A glycine in a short loop between two helices marks this site on the target, a HigA family addiction module antidote protein from Verrucomicrobiae. Leucines and charged side chains line the helices nearby. The binder is a nanobody, numbered sequentially along its chain.

Target sequence: MNLKTNPAAGLIHDELEARGIAASRAAEGMHIPRSRLSDIFGGRKGVSVDTALRIERYLGISASLLMRLQADFDLSKATREKGAELKRTIKPLTV

Starting nanobody: DVQLVESGGGSVQAGGSLRLSCAASGRSFSSYTYAWFRQAPGKEREFVVAIVLRFNFTSYADSVKGRFTISVDNAKDTVYLQMNSLKPEDTAVYYCAARRGATRLREGYDYWGLGTQVTVSS

In silico complex, binder last:
């Protein structure tokens, strides 16, 4: 999958918007800095395990789902940035 | 909106298997989260398993993990529950449910089938 934006960030944003919860209020409820949510939504930061657990407690979004989505994004991004080099330098093991 | 019809319930001896089906009709099959719930007589309805189709993400209740498997057939707009190693405590009416979104998997379902009876005898 070619992921241009972080789907974990999108899911969190969509849930806050659907409930009418301001990002600043959510950050206070999760005991995280206000900037952390804005950085996640702005694509400057990913969702860490700790943040995923806090979001699960506050919003009920599965932390496992958030971490799977974050990993998909990280893999997609790394493949775009490093994939050609890895293909050139690492040869598949032959049987 | 989606309409849900369960089938495949029945009676089986402990240790046996059953496969439940949930036919979804309406638009946008793949945009919903689907779940199975069950309710035994005199007990509250309890969560069994959910699948978020958009992300192919599943979450099982601990009591069924390893024995039950949720799956889908996108060509038929149908969700399945394969139930193996059945126990008498699995006896219940099983309900298929659907909701929009992917946030809370154990609650907030808006669309429900009428249920199908599963009876597991000793």
């Amino acid at each position: 999958m070619n992921l241009k934006t972080n789907p974990a960030a999108g899911l969190i944003h969509d849930e806050l918007e659907a409930r009418g919860i301001a990002a600043s209020r959510a950050a206070e409820g999760m005991h995280i800095p206000r900037s952390r949510l804005s950085d996640i939504f702005g694509g400057r930061k990913g969702v860490s395990v700790d943040t995923a657990l806090r979001i699960e407690r506050y919003l009920g979004i599965s932390a496992s789902l958030l971490m799977r989505l974050q990993a998909d994004f990280d893999l997609s991004k790394a493949t775009r940035e490093k994939g050609a080099e890895l293909k050139r330098t690492i040869k598949p093991l032959t049987v | 909106d989606v309409q849900l019809v369960e089938s495949g319930g029945g009676s089986v001896q402990a240790g046996g298997s059953l496969r439940l089906s949930c036919a979804a009709s309406g638009r946008s099959f793949s945009s919903y989260t689907y779940a199975w719930f069950r309710q035994a007589p005199g007990k509250e309805r309890e969560f069994v398993v959910a699948i978020v189709l958009r992300f192919n993400f599943t979450s099982y209740a601990d009591s069924v993990k390893g024995r039950f498997t949720i799956s889908v057939d996108n060509a038929k707009d149908t969700v399945y529950l394969q139930m193996n190693s059945l126990k008498p405590e699995d006896t219940a009416v099983y309900y298929c449910a659907a909701r929009r979104g992917a946030t809370r998997l154990r609650e907030g379902y808006d669309y429900w089938g009428l249920g199908t009876q599963v009876t597991v005898s000793s």

Every structure here is predicted, and every effect comes from a computed assessment of the interface rather than from measurement. Each candidate is compared with the parent sequence, the best design so far.

The first candidate makes L53A and F57W in CDR2 and T103A in CDR3, for a predicted gain. The starting nanobody cannot be placed reliably on the target, so there are no old contacts to compare. Now the binder's Trp57 lies against target Ser64, Leu65 and Arg68, and its Ala103 rests on target Gly60, while its Ala53 makes no lasting contact. A broad indole suits leucine and the aliphatic stem of arginine, and a methyl group can sit close to a glycine, though the credit cannot be divided. All three changes are carried forward.

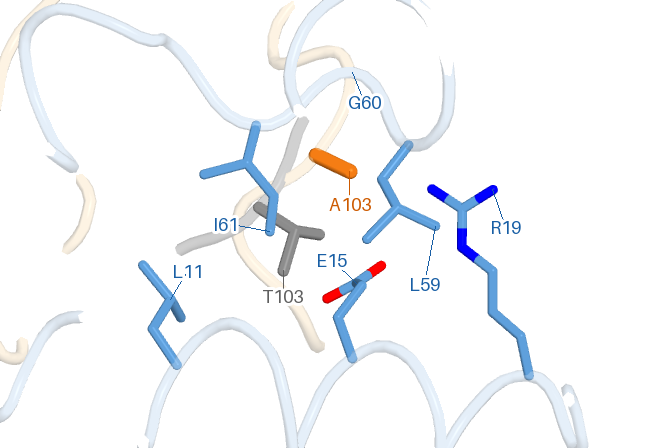
T103A near target Leu59, Gly60 and Ile61, with the old side chain gray, the new one orange and target residues blue. Here and below, any dashes link polar atoms that lie close in one sampled model; a bond that most other predictions lack is treated as absent in the text.

With R99K and G101S in CDR3, the predicted gain is large. Binder position 99 stays out of regular contact as either residue. The binder's Gly101 only grazes target Glu15, whereas Ser101 hydrogen-bonds to it. A short hydroxyl side chain is a natural partner for a carboxylate, making serine the likelier contributor, although it is not tested alone. This becomes the parent sequence.

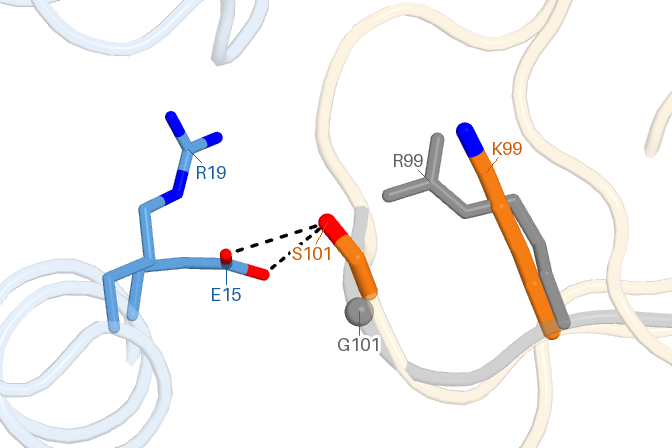
G101S and R99K, shown with target Glu15 and Arg19.

N56Q in CDR2 with R104I in CDR3 ranks worse. The binder's Asn56 brushes target Arg68, and the longer glutamine loses that touch. At binder position 104, isoleucine keeps both the packing against target Gly60 and the backbone-to-backbone hydrogen bond to it. Such small differences do not clearly explain the loss, and the parent sequence stays.

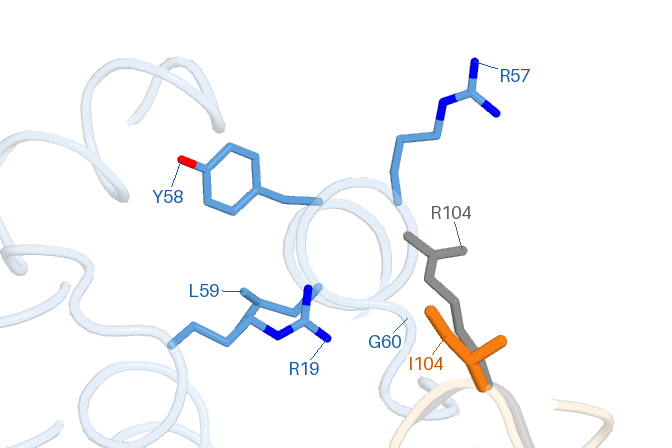
R104I beside target Arg19, Leu59 and Gly60.

For R104N and R106G, both in CDR3, the predicted effect is positive. The binder's Asn104 gives up the arginine's packing against target Gly60 but retains the backbone bond, and binder position 106 has no persistent contact before or after. No new contact accounts for the gain. Shedding positive charge near target Arg19 might help, or glycine might let the loop settle differently. Both changes join the parent sequence.

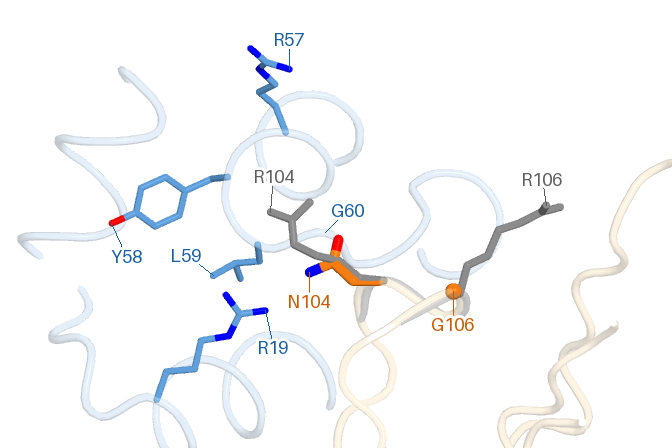
R104N and R106G, with target Arg19, Leu59 and Gly60.

The CDR2 pair R54T and F55Y gives a predicted loss. The binder's Arg54 forms a salt bridge with target Asp14, which the short, neutral threonine cannot replace. The binder's Tyr55 does what Phe55 does, nestling against target Leu11, Leu65 and Leu69 with a backbone hydrogen bond to target Arg68. The missing salt bridge is therefore the more plausible cause. Neither change is kept.

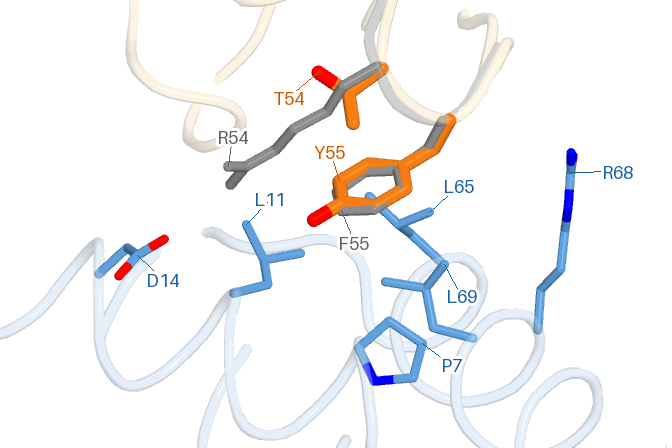
F55Y and R54T, with target Leu11, Asp14, Leu65, Arg68 and Leu69.

A candidate carrying R54K, F55I and S101T ranks far worse. The model no longer finds a dependable placement, so the binder's links to target Asp14, the leucine patch and Glu15 cannot be followed. Each change preserves a general property (charge, hydrophobicity or a hydroxyl) while altering reach or shape, which suggests that geometry matters in at least one of these places. The parent sequence stands.

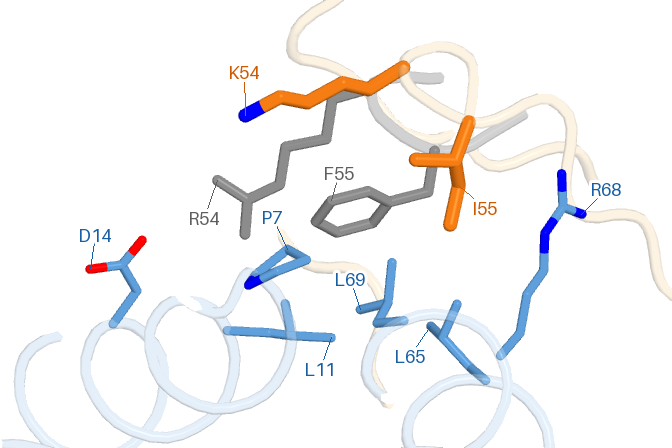
F55I and R54K, with target Leu11, Asp14, Leu65 and Leu69.

F55G together with S101V brings a large predicted loss. The binder's Gly55 keeps the backbone bond to target Arg68 but has no ring to cover the leucines. Its Val101 leans on target Glu15 and Arg19 without serine's hydrogen bond.

Other contacts shift too. Binder Val52 meets target Leu65, binder Arg54 meets target Leu11, and binder Ala102 gains a backbone hydrogen bond to target Glu15. Meanwhile binder Ala103 leaves target Ile61, and binder Asn104 loses its bond to target Gly60. The new contacts apparently do not compensate, and the candidate is dropped.

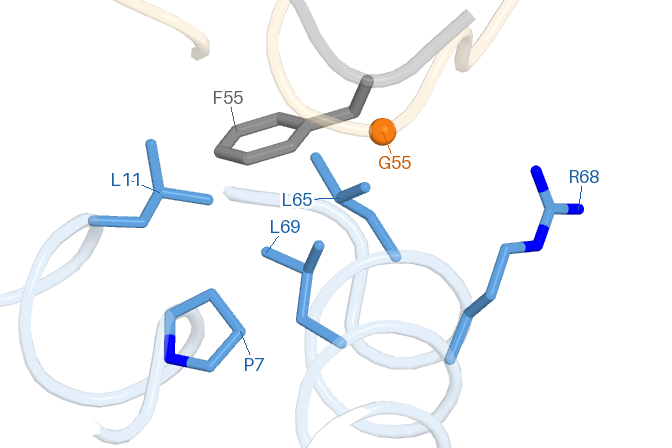
F55G facing target Leu11, Leu65, Arg68 and Leu69.

The predicted effect of S101N and N104D is strongly negative. In the parent sequence these CDR3 positions hydrogen-bond to target Glu15 and Gly60, but here the arrangement of the complex is uncertain. Asparagine is polar like serine, yet may present its donor in the wrong place. The added negative charge cannot be judged separately, and both changes are discarded.

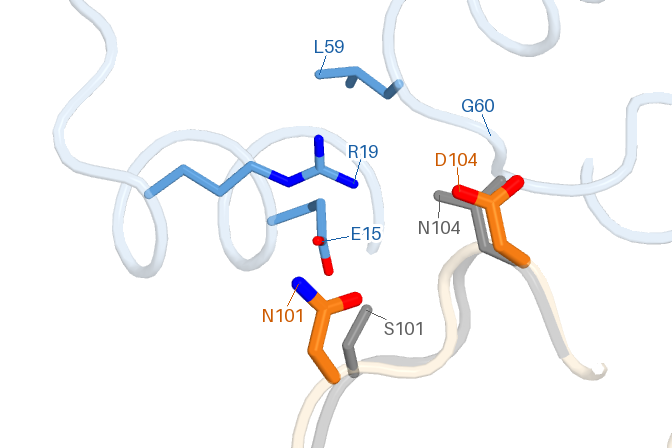
N104D and S101N laid onto the parent's pose, with target Glu15, Arg19 and Gly60.

Combining R54A with F55Y ranks far worse, and the parent sequence is retained. Alanine forfeits the salt bridge to target Asp14. This time the binder's Tyr55 holds only target Leu11 and Leu69, losing Leu65 and the backbone bond to Arg68. The earlier tyrosine candidate differs only in having threonine at binder position 54, so that residue seems to influence how the neighbouring ring sits.

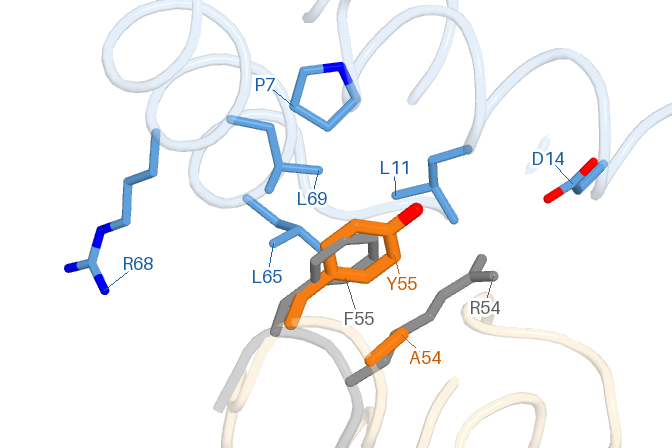
F55Y and R54A, with target Leu11, Asp14, Leu65, Arg68 and Leu69.

S101F and A103V produce a large predicted loss and are set aside. No trustworthy binding mode emerges. Phenylalanine removes the hydroxyl that bonds to target Glu15, while valine adds branching where the binder's Ala103 fits against target Gly60 and Ile61 in the parent sequence. Crowding at the alanine or the lost hydrogen bond could be responsible.

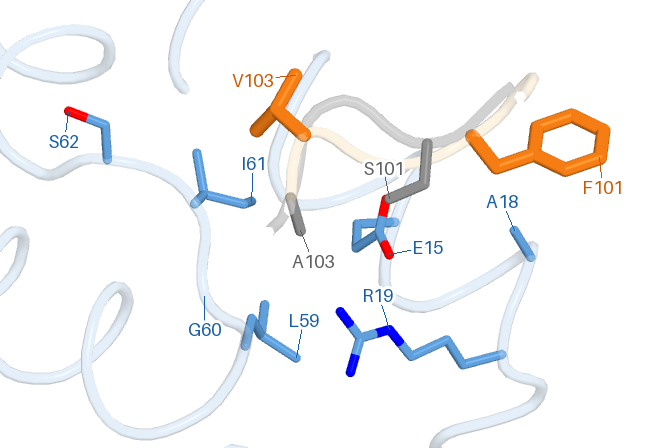
A103V and S101F laid onto the parent's pose, with target Glu15, Arg19, Gly60 and Ile61.

With S101N and A103I, the candidate ranks far worse and is not kept. Again the nanobody has no reliable position. Isoleucine may be too bulky for alanine's place against the target's Gly60 loop, but S101N also appears in an earlier unplaced candidate, so the larger side chain cannot be singled out.

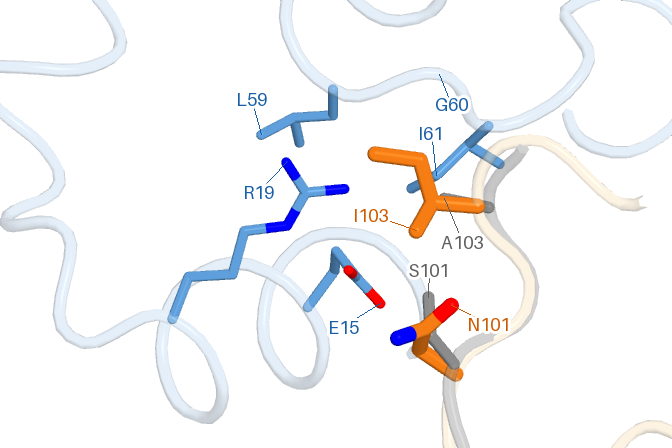
A103I and S101N laid onto the parent's pose, with target Glu15, Gly60 and Ile61.

R54N paired with N104F has a strongly negative predicted effect. Asparagine lacks the charge and length that connect the binder's Arg54 to target Asp14. Phenylalanine could in principle keep the backbone bond to target Gly60, as isoleucine does, but the pose is too doubtful to tell. The parent sequence is unchanged.

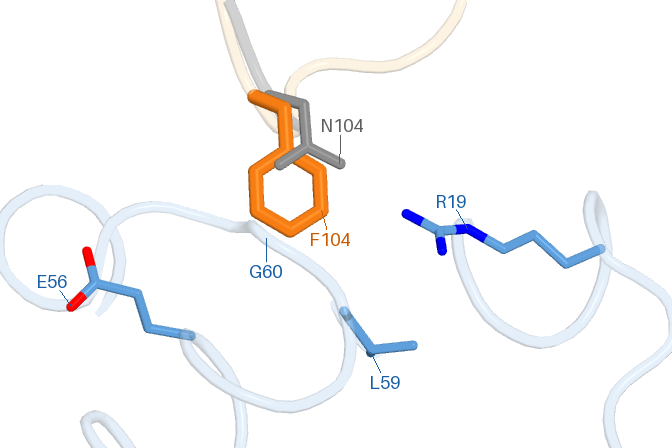
N104F laid onto the parent's pose, near target Arg19, Leu59 and Gly60.

W57S in CDR2 and A102V in CDR3 give a large predicted loss. Where the binder's Trp57 covers target Ser64, Leu65 and Arg68, serine just skims Leu65 and Arg68. The binder's Ala102 lightly touches target Leu11 and Glu15, and valine sits more firmly against Leu11 and Ile61. However, the salt bridge from binder Arg54 to target Asp14 disappears. The extra CDR3 packing seems a poor exchange for the indole and the ion pair, and neither change carries over.

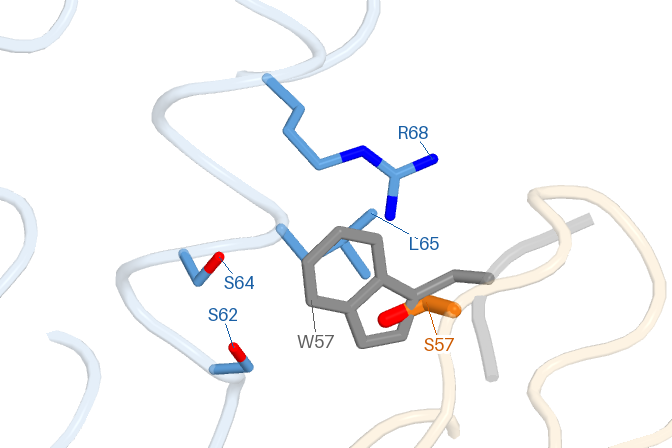
W57S beside target Ser64, Leu65 and Arg68.

The candidate with F55A and S101G ranks far worse. The binder's Ala55 scarcely reaches target Leu65 and Leu69, and loses both Leu11 and the backbone bond to Arg68. Its Gly101 returns to a faint touch on target Glu15. Binder Ala102 picks up packing with target Leu11 and a backbone hydrogen bond to Glu15, but these appear not to replace the ring and hydroxyl. The parent sequence remains.

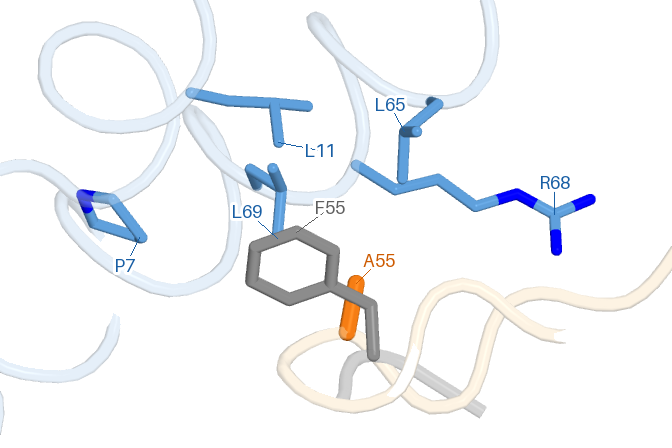
F55A facing target Leu11, Leu65, Arg68 and Leu69.

For R54Q and S101R the predicted loss is large. Glutamine lets go of target Asp14. The binder's Arg101 turns the hydrogen bond with target Glu15 into a salt bridge, but brings its charge close to target Arg19, and binder Ala103 lifts away from target Gly60 and Ile61. Repulsion and lost packing may offset the new ion pair, on top of any cost in CDR2. The candidate goes no further.

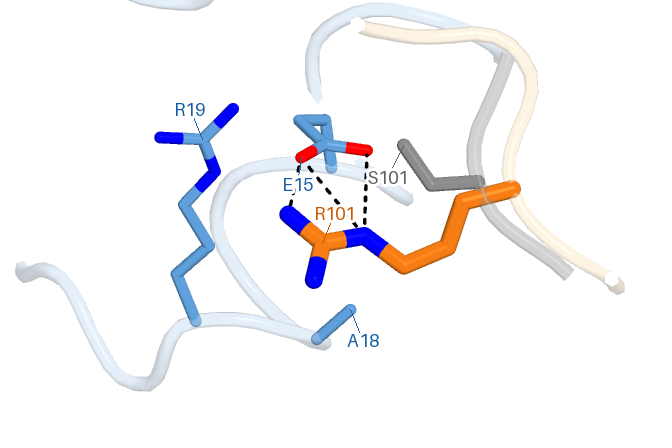
S101R among target Glu15, Ala18 and Arg19.

F55K, W57L and S101M together rank far worse, leaving the parent sequence in place. The complex cannot be modelled with confidence. Lysine brings charge to the position facing the target's leucines, leucine offers less surface than tryptophan, and methionine has no hydroxyl for target Glu15. Any of these could contribute.

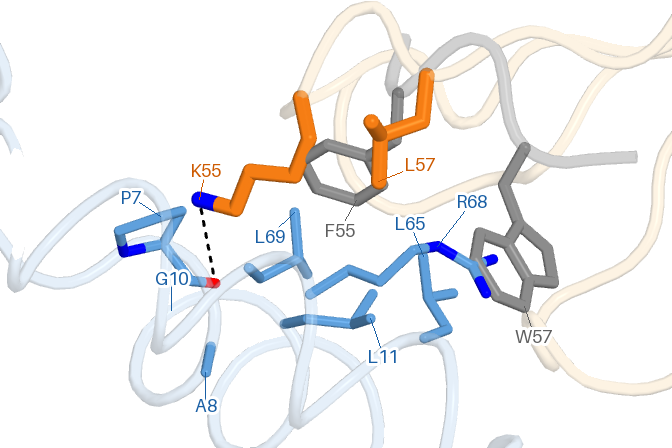
F55K and W57L, with target Leu11, Leu65, Arg68 and Leu69.

Changing CDR2 by R54H, F55N and W57Y has a strongly negative predicted effect. No convincing placement survives. Histidine is short and mostly neutral, a weak stand-in for the arginine at target Asp14, and asparagine is a polar answer to a leucine surface. Tyrosine keeps an aromatic ring, but its merit cannot be read in this company. None is adopted.

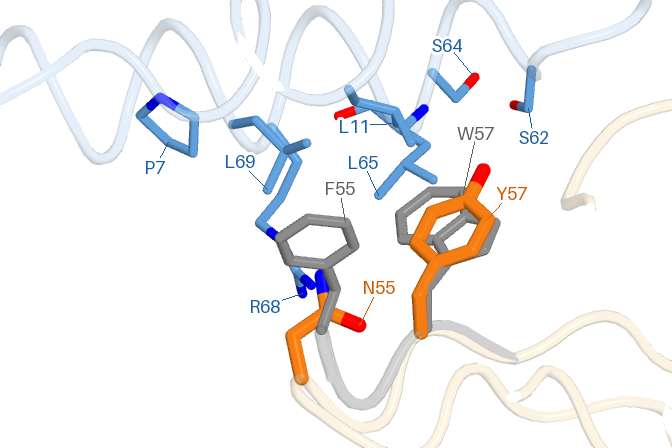
F55N and W57Y laid onto the parent's pose, with target Leu11, Ser64, Leu65, Arg68 and Leu69.

R54S with S101T gives a large predicted loss, and the docking is again unresolved. Serine cannot supply the salt bridge to target Asp14. Threonine retains a hydroxyl for target Glu15, though its extra methyl may hinder the bond. Both threonine candidates at binder position 101 also replace Arg54, so the causes stay entangled. The parent sequence holds.

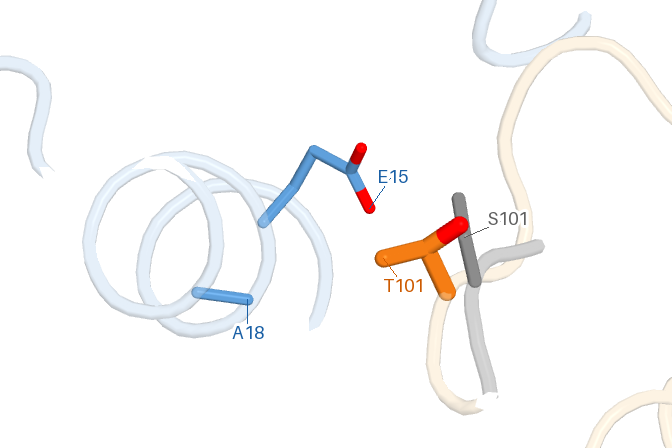
S101T beside target Glu15 and Ala18.

The CDR3 pair S101R and N104D ranks worse. In place of serine's hydrogen bond, the binder's Arg101 forms a salt bridge with target Glu15 and rests on Ala18, though it still lies near the like-charged Arg19. The binder's Asp104 keeps the backbone bond to target Gly60 and adds a salt bridge to Arg19, while binder Ala103 gains contact with target Glu15.

Aspartate may ease the repulsion between the arginines, which would fit a milder loss than in the other Arg101 candidate, although keeping binder Arg54 could also explain that. Even with the added salt bridges, this candidate does not displace the parent sequence.

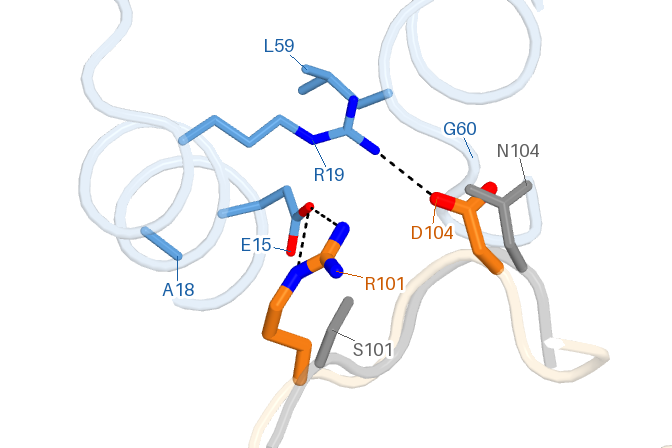
N104D and S101R, with target Glu15, Ala18, Arg19 and Gly60.

The best design overall is the fourth candidate, carrying L53A, F57W, R99K, G101S, T103A, R104N and R106G. It ranks far better than the start, and its predicted interface is moderately confident.

Final sequence: DVQLVESGGGSVQAGGSLRLSCAASGRSFSSYTYAWFRQAPGKEREFVVAIVARFNWTSYADSVKGRFTISVDNAKDTVYLQMNSLKPEDTAVYYCAAKRSAANLGEGYDYWGLGTQVTVSS

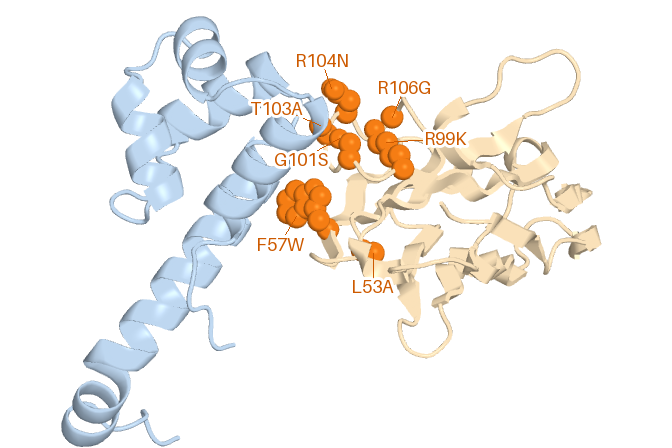
The whole final complex, with the target pale blue, the binder pale orange and side chains that differ from the start as orange spheres.

The predictions favor a binder whose CDR2 covers the target's hydrophobic patch with aromatic rings. Phe55 lies on target Leu11, Leu65 and Leu69 and bonds through its backbone to Arg68, while Trp57 spreads over target Ser64, Leu65 and Arg68. Beside them, the binder's Arg54 supplies a long, positive side chain for target Asp14, and every candidate replacing it ranks lower.

In CDR3, the predictions favor compact residues: Ser101 as a hydrogen-bond donor to target Glu15, Ala103 against target Gly60 and Ile61, and Asn104 holding Gly60 backbone to backbone. They argue against small or polar replacements for the aromatic rings, loss of the Asp14 salt bridge, branched bulk at binder position 103, and positive charge close to target Arg19. Because the changes always come in groups, these preferences are inferred from combinations and are less certain for any single residue.